# Redesigning a Two-Helix Binder Against a DNA-Repair Methyltransferase

The target is a methylated-DNA–[protein]-cysteine S-methyltransferase from a Deltaproteobacteria bacterium, possibly one domain of it. Enzymes of this family repair alkylated DNA by moving the alkyl group onto one of their own cysteines. The structures and binding effects described here are all computed, not measured in a laboratory.

Target sequence: MGFLKKIETAVIPSPLGNIFIEAREGKLSRLRIDVEMEPIAPPKGVLEKAAGELNLYFARRLSRFSVPTTIPEAASEFQIKVWEAMRAIPYGETRTYGELAKMLETSPRAVGGACRRNPIPILTPCHRVVGKNGLGGFSGQWETGVALYQKEELLKLEAATGFVA

Starting design, a 63-residue minibinder: MEEKMVKARREAFRRAIFAAHEVSIEVLNEMKGRLGEEEYTEFYRAMARASKRFKKELEEEAQ

The two are predicted to dock like this:
């Protein structure tokens, strides 16, 4: 009993396709947009809270998530700093990879790598980090935590400005 | 002028898709306490199938 980690999963509907969500020990740990998985049952517990907030977010009735989240055990200190900086970007705003890189005293490529490995897109808003000349990463590479079309849809949902589609 | 109309139509379609999702969620929540667990689960699964259709329509309209 005490040696088993409590892991819960659910698949929920959304305007961007089915969303997979995972919680570990009562905290949201992973989110993937547009999965092929079909739901087995409606979410319960913390996953029910996560689903509810996502529904409000997609209805433009929520700008800040309150569902508890957790960080992967293997996450580096640098990744955590990047993800925390992303969470500080307000709803409807964007920052460039270069702006985050300057703040964190690193390279835009390193920031993009951490963005791509974001375990909980939407709640950790990797979609709010954009390139100077487009939605993708530095040097023409797509270093996002979500697919390009998802990023564009999320930014449009938030009525975000200052990005090149 | 034609380009402006295409963009306006795409935006209206996007809003319609998101509105349809919101209505679907309202219906799902209304039914939660009125259906047996198995029927509610099947209704929930039907909504998930619709999500795939919503995503496909958004992708096609973005082109």
């Amino acid at each position: 009993m005490g040696f088993l980690k409590k892991i819960e999963t659910a698949v929920i509907p959304s305007p961007l396709g089915n969303i997979f969500i995972e919680a570990r020990e009562g905290k949201l740990s992973r989110l993937r947009i547009d999965v092929e998985m079909e739901p087995i049952a409606p979410p319960k517990g913390v996953l029910e809270k996560a689903a509810g907030e996502l529904n409000l977010y997609f209805a433009r009735r929520l700008s800040r998530f309150s569902v508890p989240t957790t960080i992967p055990e293997a996450a580096s200190e640098f990744q955590i700093k990047v993800w925390e900086a992303m969470r500080a970007i307000p709803y409807g705003e964007t920052r460039t990879y270069g702006e985050l890189a300057k703040m964190l005293e690193t390279s835009p490529r390193a920031v993009g790598g951490a963005c791509r490995r974001n375990p909980i897109p939407i709640l950790t808003p990797c979609h709010r980090v954009v390139g100077k000349n487009g939605l993708g990463g530095f040097s023409g590479q797509w270093e996002t935590g979500v697919a390009l079309y998802q990023k564009e849809e999320l930014l449009k949902l938030e009525a975000a400005t200052g990005f090149v589609a | 002028m034609e380009e402006k109309m295409v963009k306006a139509r795409r935006e209206a379609f996007r809003r319609a898709i998101f509105a349809a999702h919101e209505v679907s969620i309202e219906v799902l929540n209304e039914m939660k306490g009125r259906l047996g667990e198995e029927e509610y689960t099947e209704f929930y699964r039907a909504m998930a199938r619709a999500s795939k259709r919503f995503k496909k329509e958004l992708e096609e309209e973005a082109q």

The binder is two helices joined by a loop. In the model, helix 1 lies along the target's Pro13–Pro15 loop, Asn55, Phe58, Glu153 and Leu157, using Arg14, Ile17, Phe18, His21, Glu22 and Ile25. Helix 2 covers the target's proline-rich stretch from Pro39 to Pro43, with Tyr44 at the centre of that contact. Charged binder residues, among them Glu37 and Lys52, pair with target charges around the rim.

## Trial 1: H21V, E22F

On helix 1, binder His21 rests on the target's Pro13, Ser14 and Pro15, and Glu22 forms a salt bridge with target Arg61. What happens when both become hydrophobic?

Prediction: The variant is predicted to bind much more weakly. The model no longer places it confidently, so there are no new contacts to read. Losing a polar ring and a charge beside polar target residues may be the cause, but the two substitutions cannot be separated.

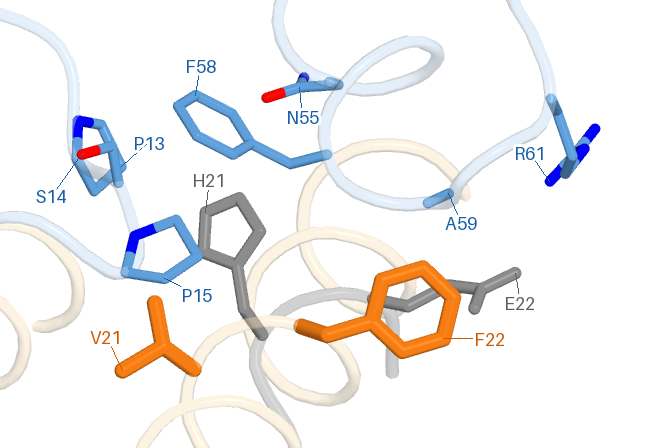
Close-up of H21V and E22F near target residues Pro13, Ser14, Pro15, Asn55 and Arg61, with the old side chains gray, the new ones orange and the target's residues blue. Only one of the repeated predictions is pictured each time, with dashes for its possible hydrogen bonds; the text goes by what most predictions agree on, which may be fewer bonds.

## Trial 2: Y44K

Tyr44, on helix 2, lies against the target's Pro13, Pro39, Ala41, Pro42 and Pro43, and its side chain hydrogen-bonds to the backbone of Val11. Can a lysine take its place?

Prediction: Much weaker binding is expected, and the model finds no reliable placement for the variant. The likely reason is that a charged, flexible chain is a poor substitute for an aromatic ring among prolines.

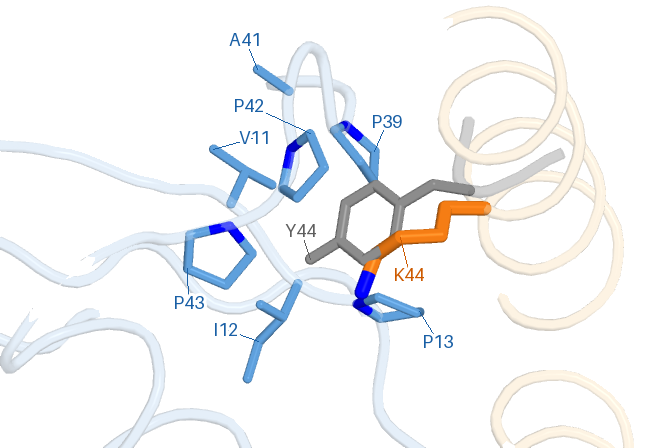
Close-up of Y44K with target residues Val11, Ile12, Pro13, Pro39, Ala41, Pro42 and Pro43.

## Trial 3: R14K, Y44K, F54L

The working design is still the starting one. Arg14 contacts target Glu153 and Lys156, with a salt bridge to the former; Tyr44 holds the proline surface; Phe54 has no steady target contact. What does changing all three do?

Prediction: Again the variant is predicted to bind much more weakly, without a dependable pose. Y44K alone gives the same result, so it may account for this one, and little can be learned about R14K or F54L.

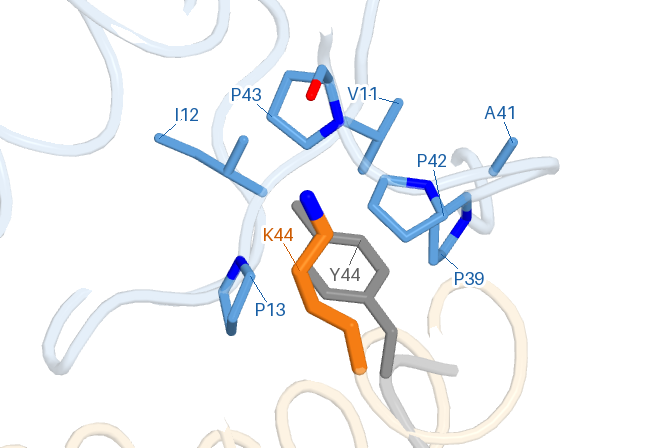
Close-up of Y44K from this variant, laid onto the earlier design's pose, with target residues Val11, Ile12, Pro13, Pro39, Ala41, Pro42 and Pro43.

## Trial 4: I25A

Ile25, on helix 1, contacts target Asn55. How much does its bulk matter?

Prediction: Binding is predicted to stay about the same, and the working design is kept. Ala25 still touches Asn55, although Phe18 loses its contact with target Phe58. A small side chain seems to be enough here.

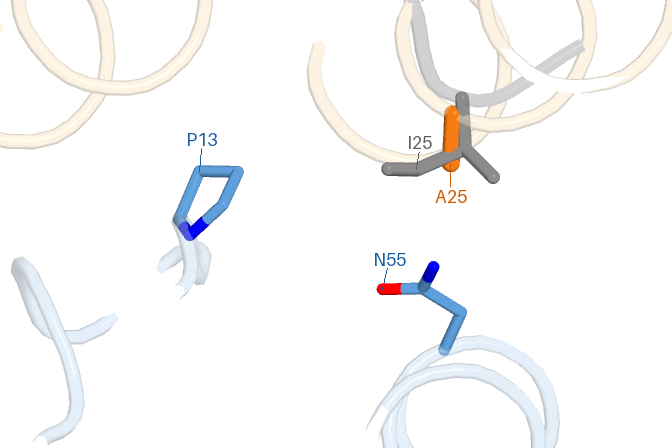
Close-up of I25A with target residues Pro13 and Asn55.

## Trial 5: E22P, Y44F

Glu22 pairs with target Arg61, while Tyr44 combines ring contacts with a hydrogen bond to the backbone of Val11. What if the charge and the hydroxyl both go?

Prediction: Little change is expected, and neither substitution is carried forward. Pro22 touches target Ala59 instead, and Phe44 keeps Pro13, Pro39, Ala41 and Pro42. The aromatic ring probably matters more than the hydroxyl, though a shift at position 22 could mask a cost.

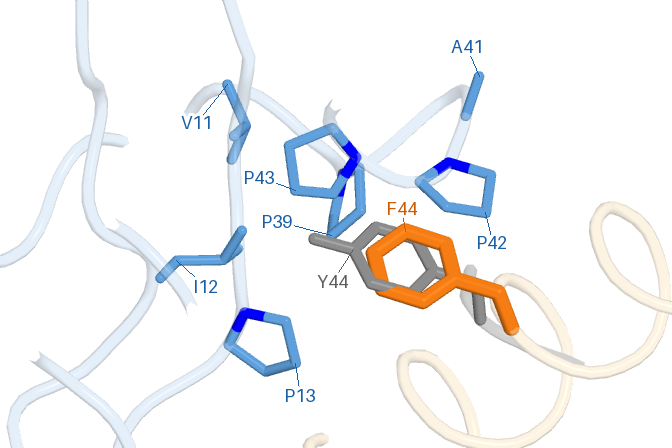
Close-up of Y44F with target residues Val11, Ile12, Pro13, Pro39, Ala41, Pro42 and Pro43.

## Trial 6: F18I, K52R

Phe18 contacts the target's Pro15, Phe58 and Leu157. On helix 2, Lys52 forms salt bridges with target Glu36 and Glu38 and hydrogen-bonds to the backbone of Glu36. Do these related side chains serve as well?

Prediction: The variant is computed to bind about as well as the working design, which stands. Ile18 makes only slight contact with Phe58, Arg60 and Leu157, whereas Arg52 keeps both salt bridges, as its matching positive charge would suggest.

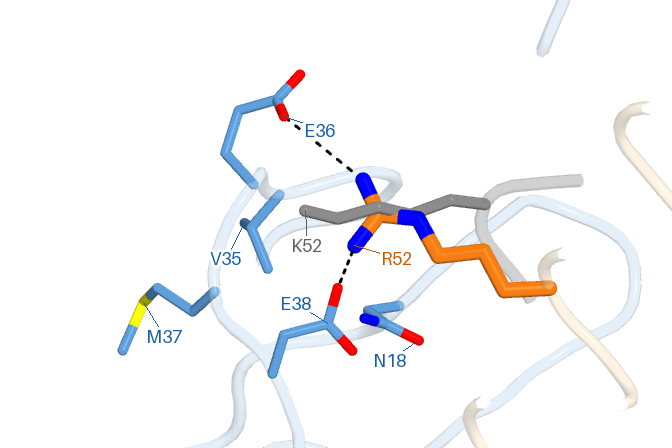
Close-up of K52R with target residues Asn18, Val35, Glu36, Met37 and Glu38.

## Trial 7: F54Y

Phe54, on helix 2, has no steady contact with the target. Does adding a hydroxyl change anything?

Prediction: No real difference is predicted, and the substitution is not kept. Tyr54 makes no steady contact either, which fits a position that has little to do with the interface.

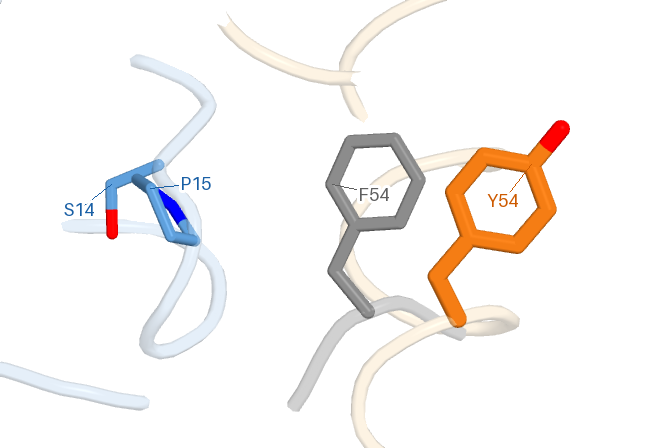
Close-up of F54Y with target residues Ser14 and Pro15.

## Trial 8: R45K

Arg45 rests on the target's Pro39 and Ile40 and hydrogen-bonds to the backbone of both. Is lysine an adequate stand-in?

Prediction: Affinity is predicted to be essentially unchanged, so Arg45 stays. Lys45 touches only Ile40, and the backbone hydrogen bonds are gone. Those bonds appear to add little in the model.

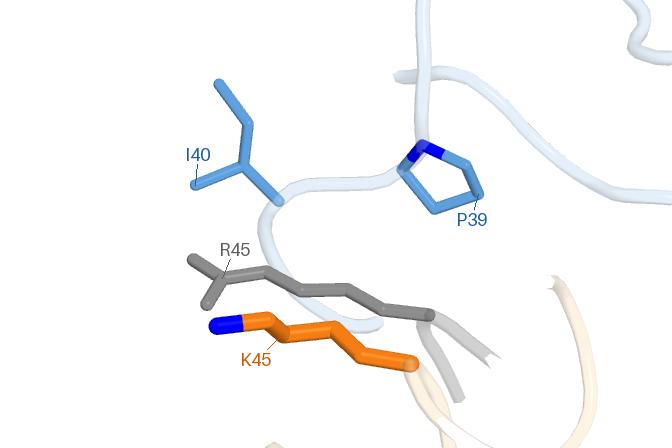
Close-up of R45K with target residues Pro39 and Ile40.

## Trial 9: Y44W, S51T

Tyr44 sits on the proline surface and bonds to the backbone of Val11; Ser51, also on helix 2, hydrogen-bonds to the backbone of target Ser14. What do a larger ring and an extra methyl do?

Prediction: This variant is predicted to bind more tightly, and both substitutions enter the working design. Trp44 covers Pro13, Pro39, Ala41 and Pro42, while Thr51 only grazes Pro13. Both old hydrogen bonds disappear. The broad tryptophan ring may suit the prolines, but S51T was not tested separately.

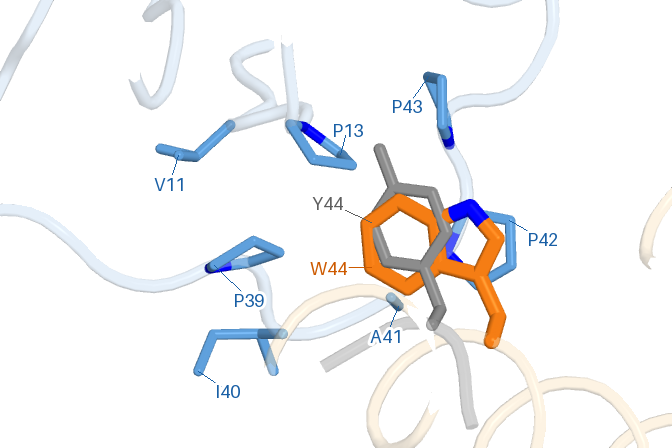
Close-up of Y44W with target residues Val11, Pro13, Pro39, Ile40, Ala41, Pro42 and Pro43.

## Trial 10: H21I

In the new working design, His21 contacts the target's Ser14 and Pro15 and hydrogen-bonds to Asn55. Can isoleucine replace it?

Prediction: Much weaker binding is predicted, with no trustworthy pose. This time the substitution stands alone, so the loss belongs to position 21. Isoleucine cannot form the side-chain hydrogen bond to Asn55, a plausible reason.

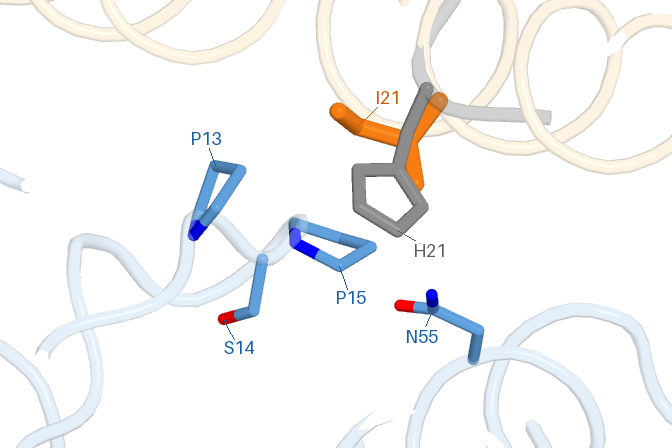
Close-up of H21I with target residues Pro13, Ser14, Pro15 and Asn55.

## Trial 11: H21L, I25T, R45F

His21 has the contacts just described, Ile25 touches target Asn55, and Arg45 touches Ile40. What follows from changing all three?

Prediction: The variant is expected to bind far more weakly, and its placement is unreliable. Leucine, like isoleucine, lacks histidine's polar ring, which may be enough to explain the loss. I25T and R45F cannot be judged from this.

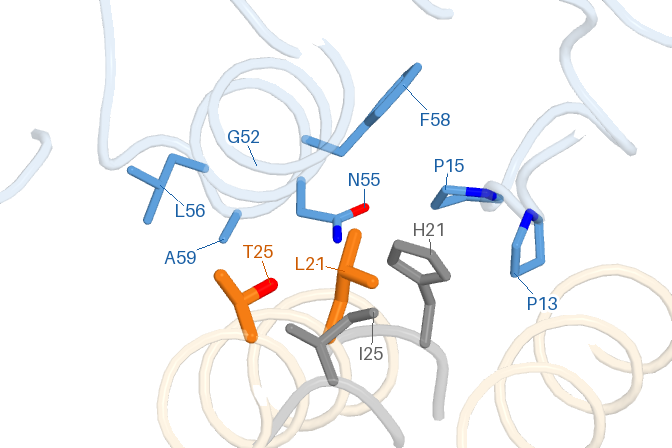
Close-up of H21L and I25T with target residues Pro13, Pro15, Gly52, Asn55, Leu56, Phe58 and Ala59.

## Trial 12: H21M

His21 still meets Ser14, Pro15 and Asn55. Would a long, flexible methionine manage?

Prediction: It is predicted to bind much more weakly, again without a convincing pose. Since methionine is neither short nor branched, lost polarity is a likelier explanation than shape alone.

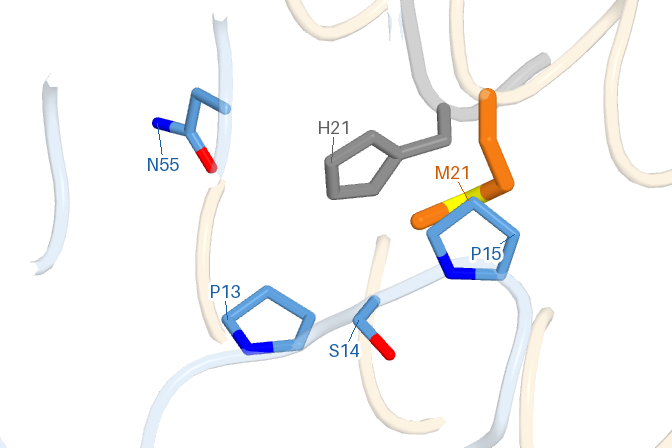
Close-up of H21M with target residues Pro13, Ser14, Pro15 and Asn55.

## Trial 13: A16L

Ala16, on helix 1, has no steady target contact. Does a larger side chain there matter?

Prediction: Tighter binding is predicted, and A16L joins the working design. Leu16 still does not steadily touch the target; the only contact gained is between Arg14 and target Lys156. The contacts do not really explain the gain, though an effect within the binder itself is possible.

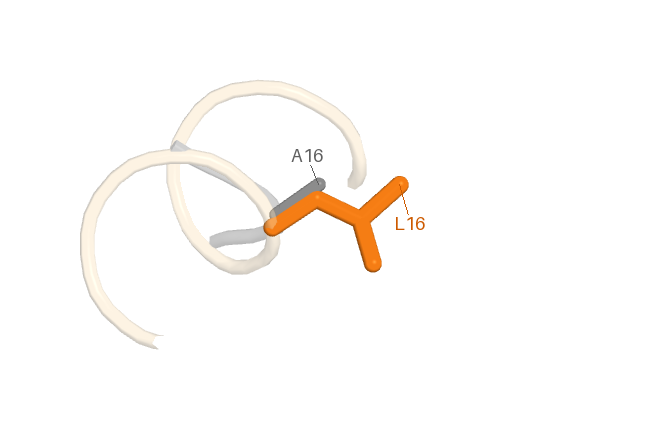
Close-up of A16L, with no target residue close enough to be drawn.

## Trial 14: F18N, R45I

Phe18 now contacts the target's Pro15 and Leu157, and Arg45 contacts Ile40. What if the first turns polar and the second greasy?

Prediction: The pair is predicted to bind more weakly, so neither is kept. Asn18 retains Pro15 but loses Leu157, while Ile45 still touches Ile40. A small polar group probably suits the greasy Leu157 poorly, but the substitutions were not tested apart.

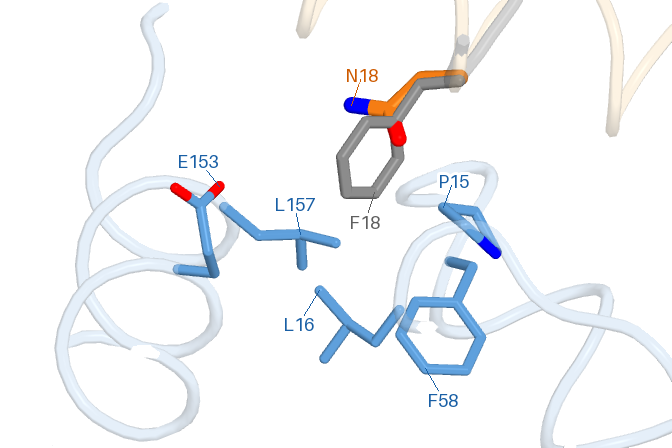
Close-up of F18N with target residues Pro15, Leu16, Phe58, Glu153 and Leu157.

## Trial 15: K55L

Lys55, towards the end of helix 2, lies on the target's Pro15 and Leu16. Would leucine do better beside these hydrophobic neighbours?

Prediction: Weaker binding is expected, and Lys55 remains. Leu55 keeps Pro15 but loses Leu16, perhaps because its side chain is shorter.

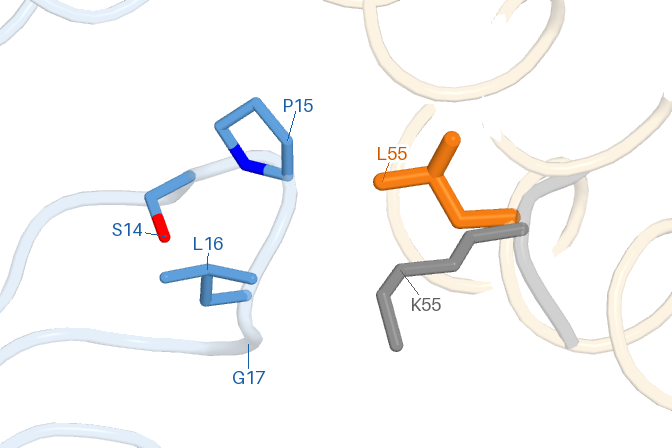
Close-up of K55L with target residues Ser14, Pro15, Leu16 and Gly17.

## Trial 16: E2S, F13A, K56E

Glu2 in the leading loop, Phe13 on helix 1 and Lys56 on helix 2 all lack steady target contacts. Can changing them affect binding?

Prediction: The variant is predicted to bind more tightly, and all three substitutions are carried forward. None of the new residues steadily touches the target, so the contacts offer no explanation, and the credit cannot be divided.

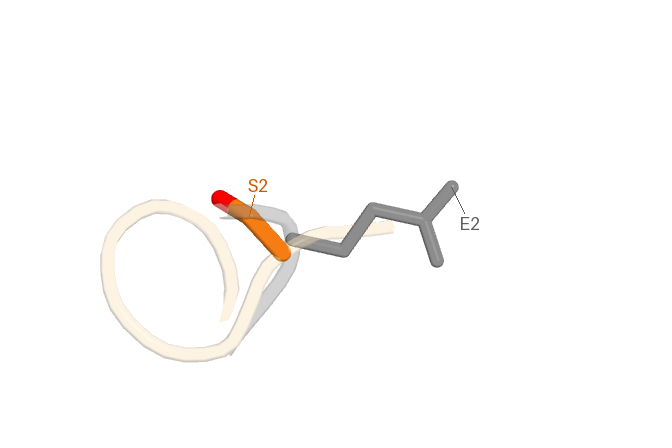
Close-up of E2S, with no target residue close enough to be drawn.

## Trial 17: I25W, Y40T

Ile25 touches target Asn55, and Tyr40, on helix 2, touches Pro42. What happens when one grows and the other shrinks?

Prediction: Much weaker binding is predicted, although the pose remains readable. Trp25 reaches Ala51 as well as Asn55, and Thr40 still meets Pro42, but His21 loses its hydrogen bond to Asn55. Tryptophan's bulk may crowd that spot; the part played by Y40T is unknown.

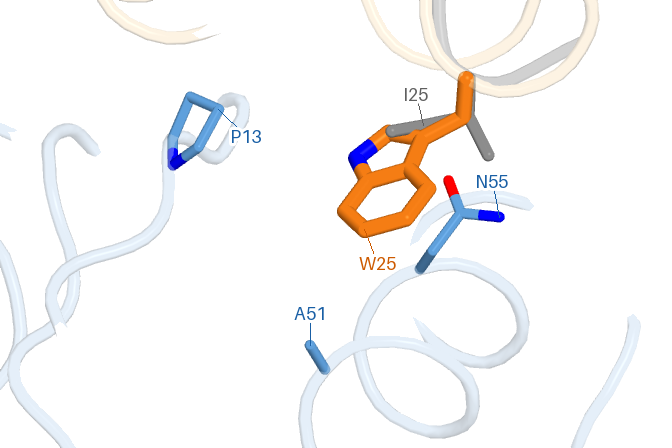
Close-up of I25W with target residues Pro13, Ala51 and Asn55.

## Trial 18: E37K

Glu37, on helix 2, forms a salt bridge with target Lys44. What if its charge is reversed?

Prediction: Binding is predicted to be about the same, and Glu37 stays. Lys37 now sits near a like charge, which should be unfavourable, so this salt bridge probably contributes little in the model.

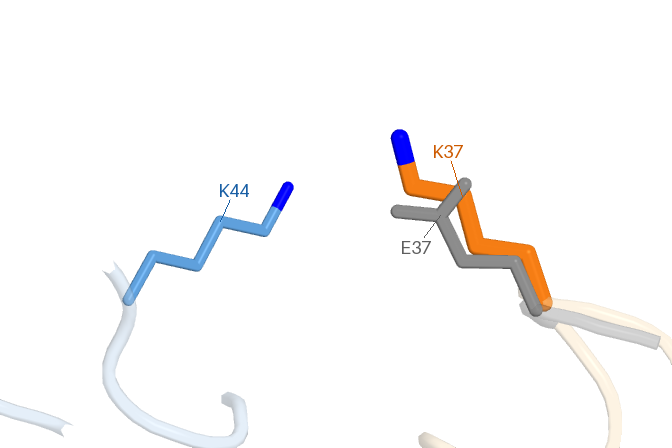
Close-up of E37K with target residue Lys44.

## The design that results

The best design overall is the one from trial 16, carrying E2S, F13A, A16L, Y44W, S51T and K56E. It is predicted to bind much more tightly than the starting design.

Final design: MSEKMVKARREAARRLIFAAHEVSIEVLNEMKGRLGEEEYTEFWRAMARATKRFKEELEEEAQ

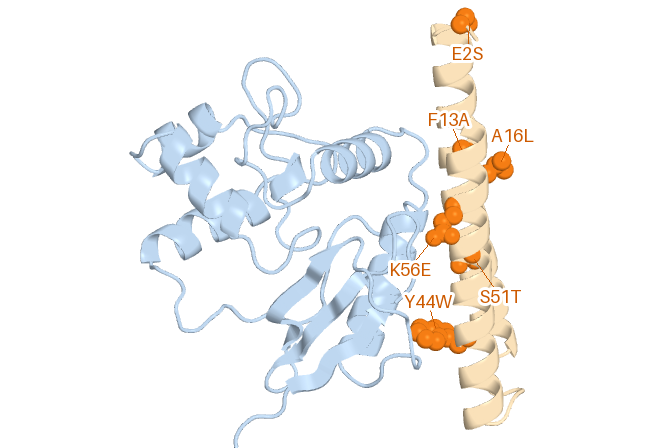
The whole final complex, with the target pale blue, the binder pale orange and the side chains that differ from the start shown as orange spheres.

## What this target wants from a binder

The predictions favor a broad aromatic at position 44, set against the target's Pro13, Pro39, Ala41 and Pro42. Tryptophan appears in the improved design, phenylalanine is tolerated alongside E22P, and lysine fails on its own.

Position 21 calls for histidine, close to Ser14, Pro15 and Asn55. Isoleucine and methionine each fail alone, and valine and leucine fail in combinations, so aliphatic replacements are best avoided.

Position 55 favors lysine over leucine beside Pro15 and Leu16. Position 18 seems to want a hydrophobic side chain, since isoleucine is tolerated alongside K52R, while asparagine appears only in a weaker pair. At position 25 alanine is enough, and tryptophan is suspect but untested alone.

The rim is more forgiving. R45K and E37K each change little, and K52R is tolerated alongside F18I. Finally, A16L shows that a residue without steady target contact can still shift the prediction, so such positions deserve testing even when the contacts cannot say why.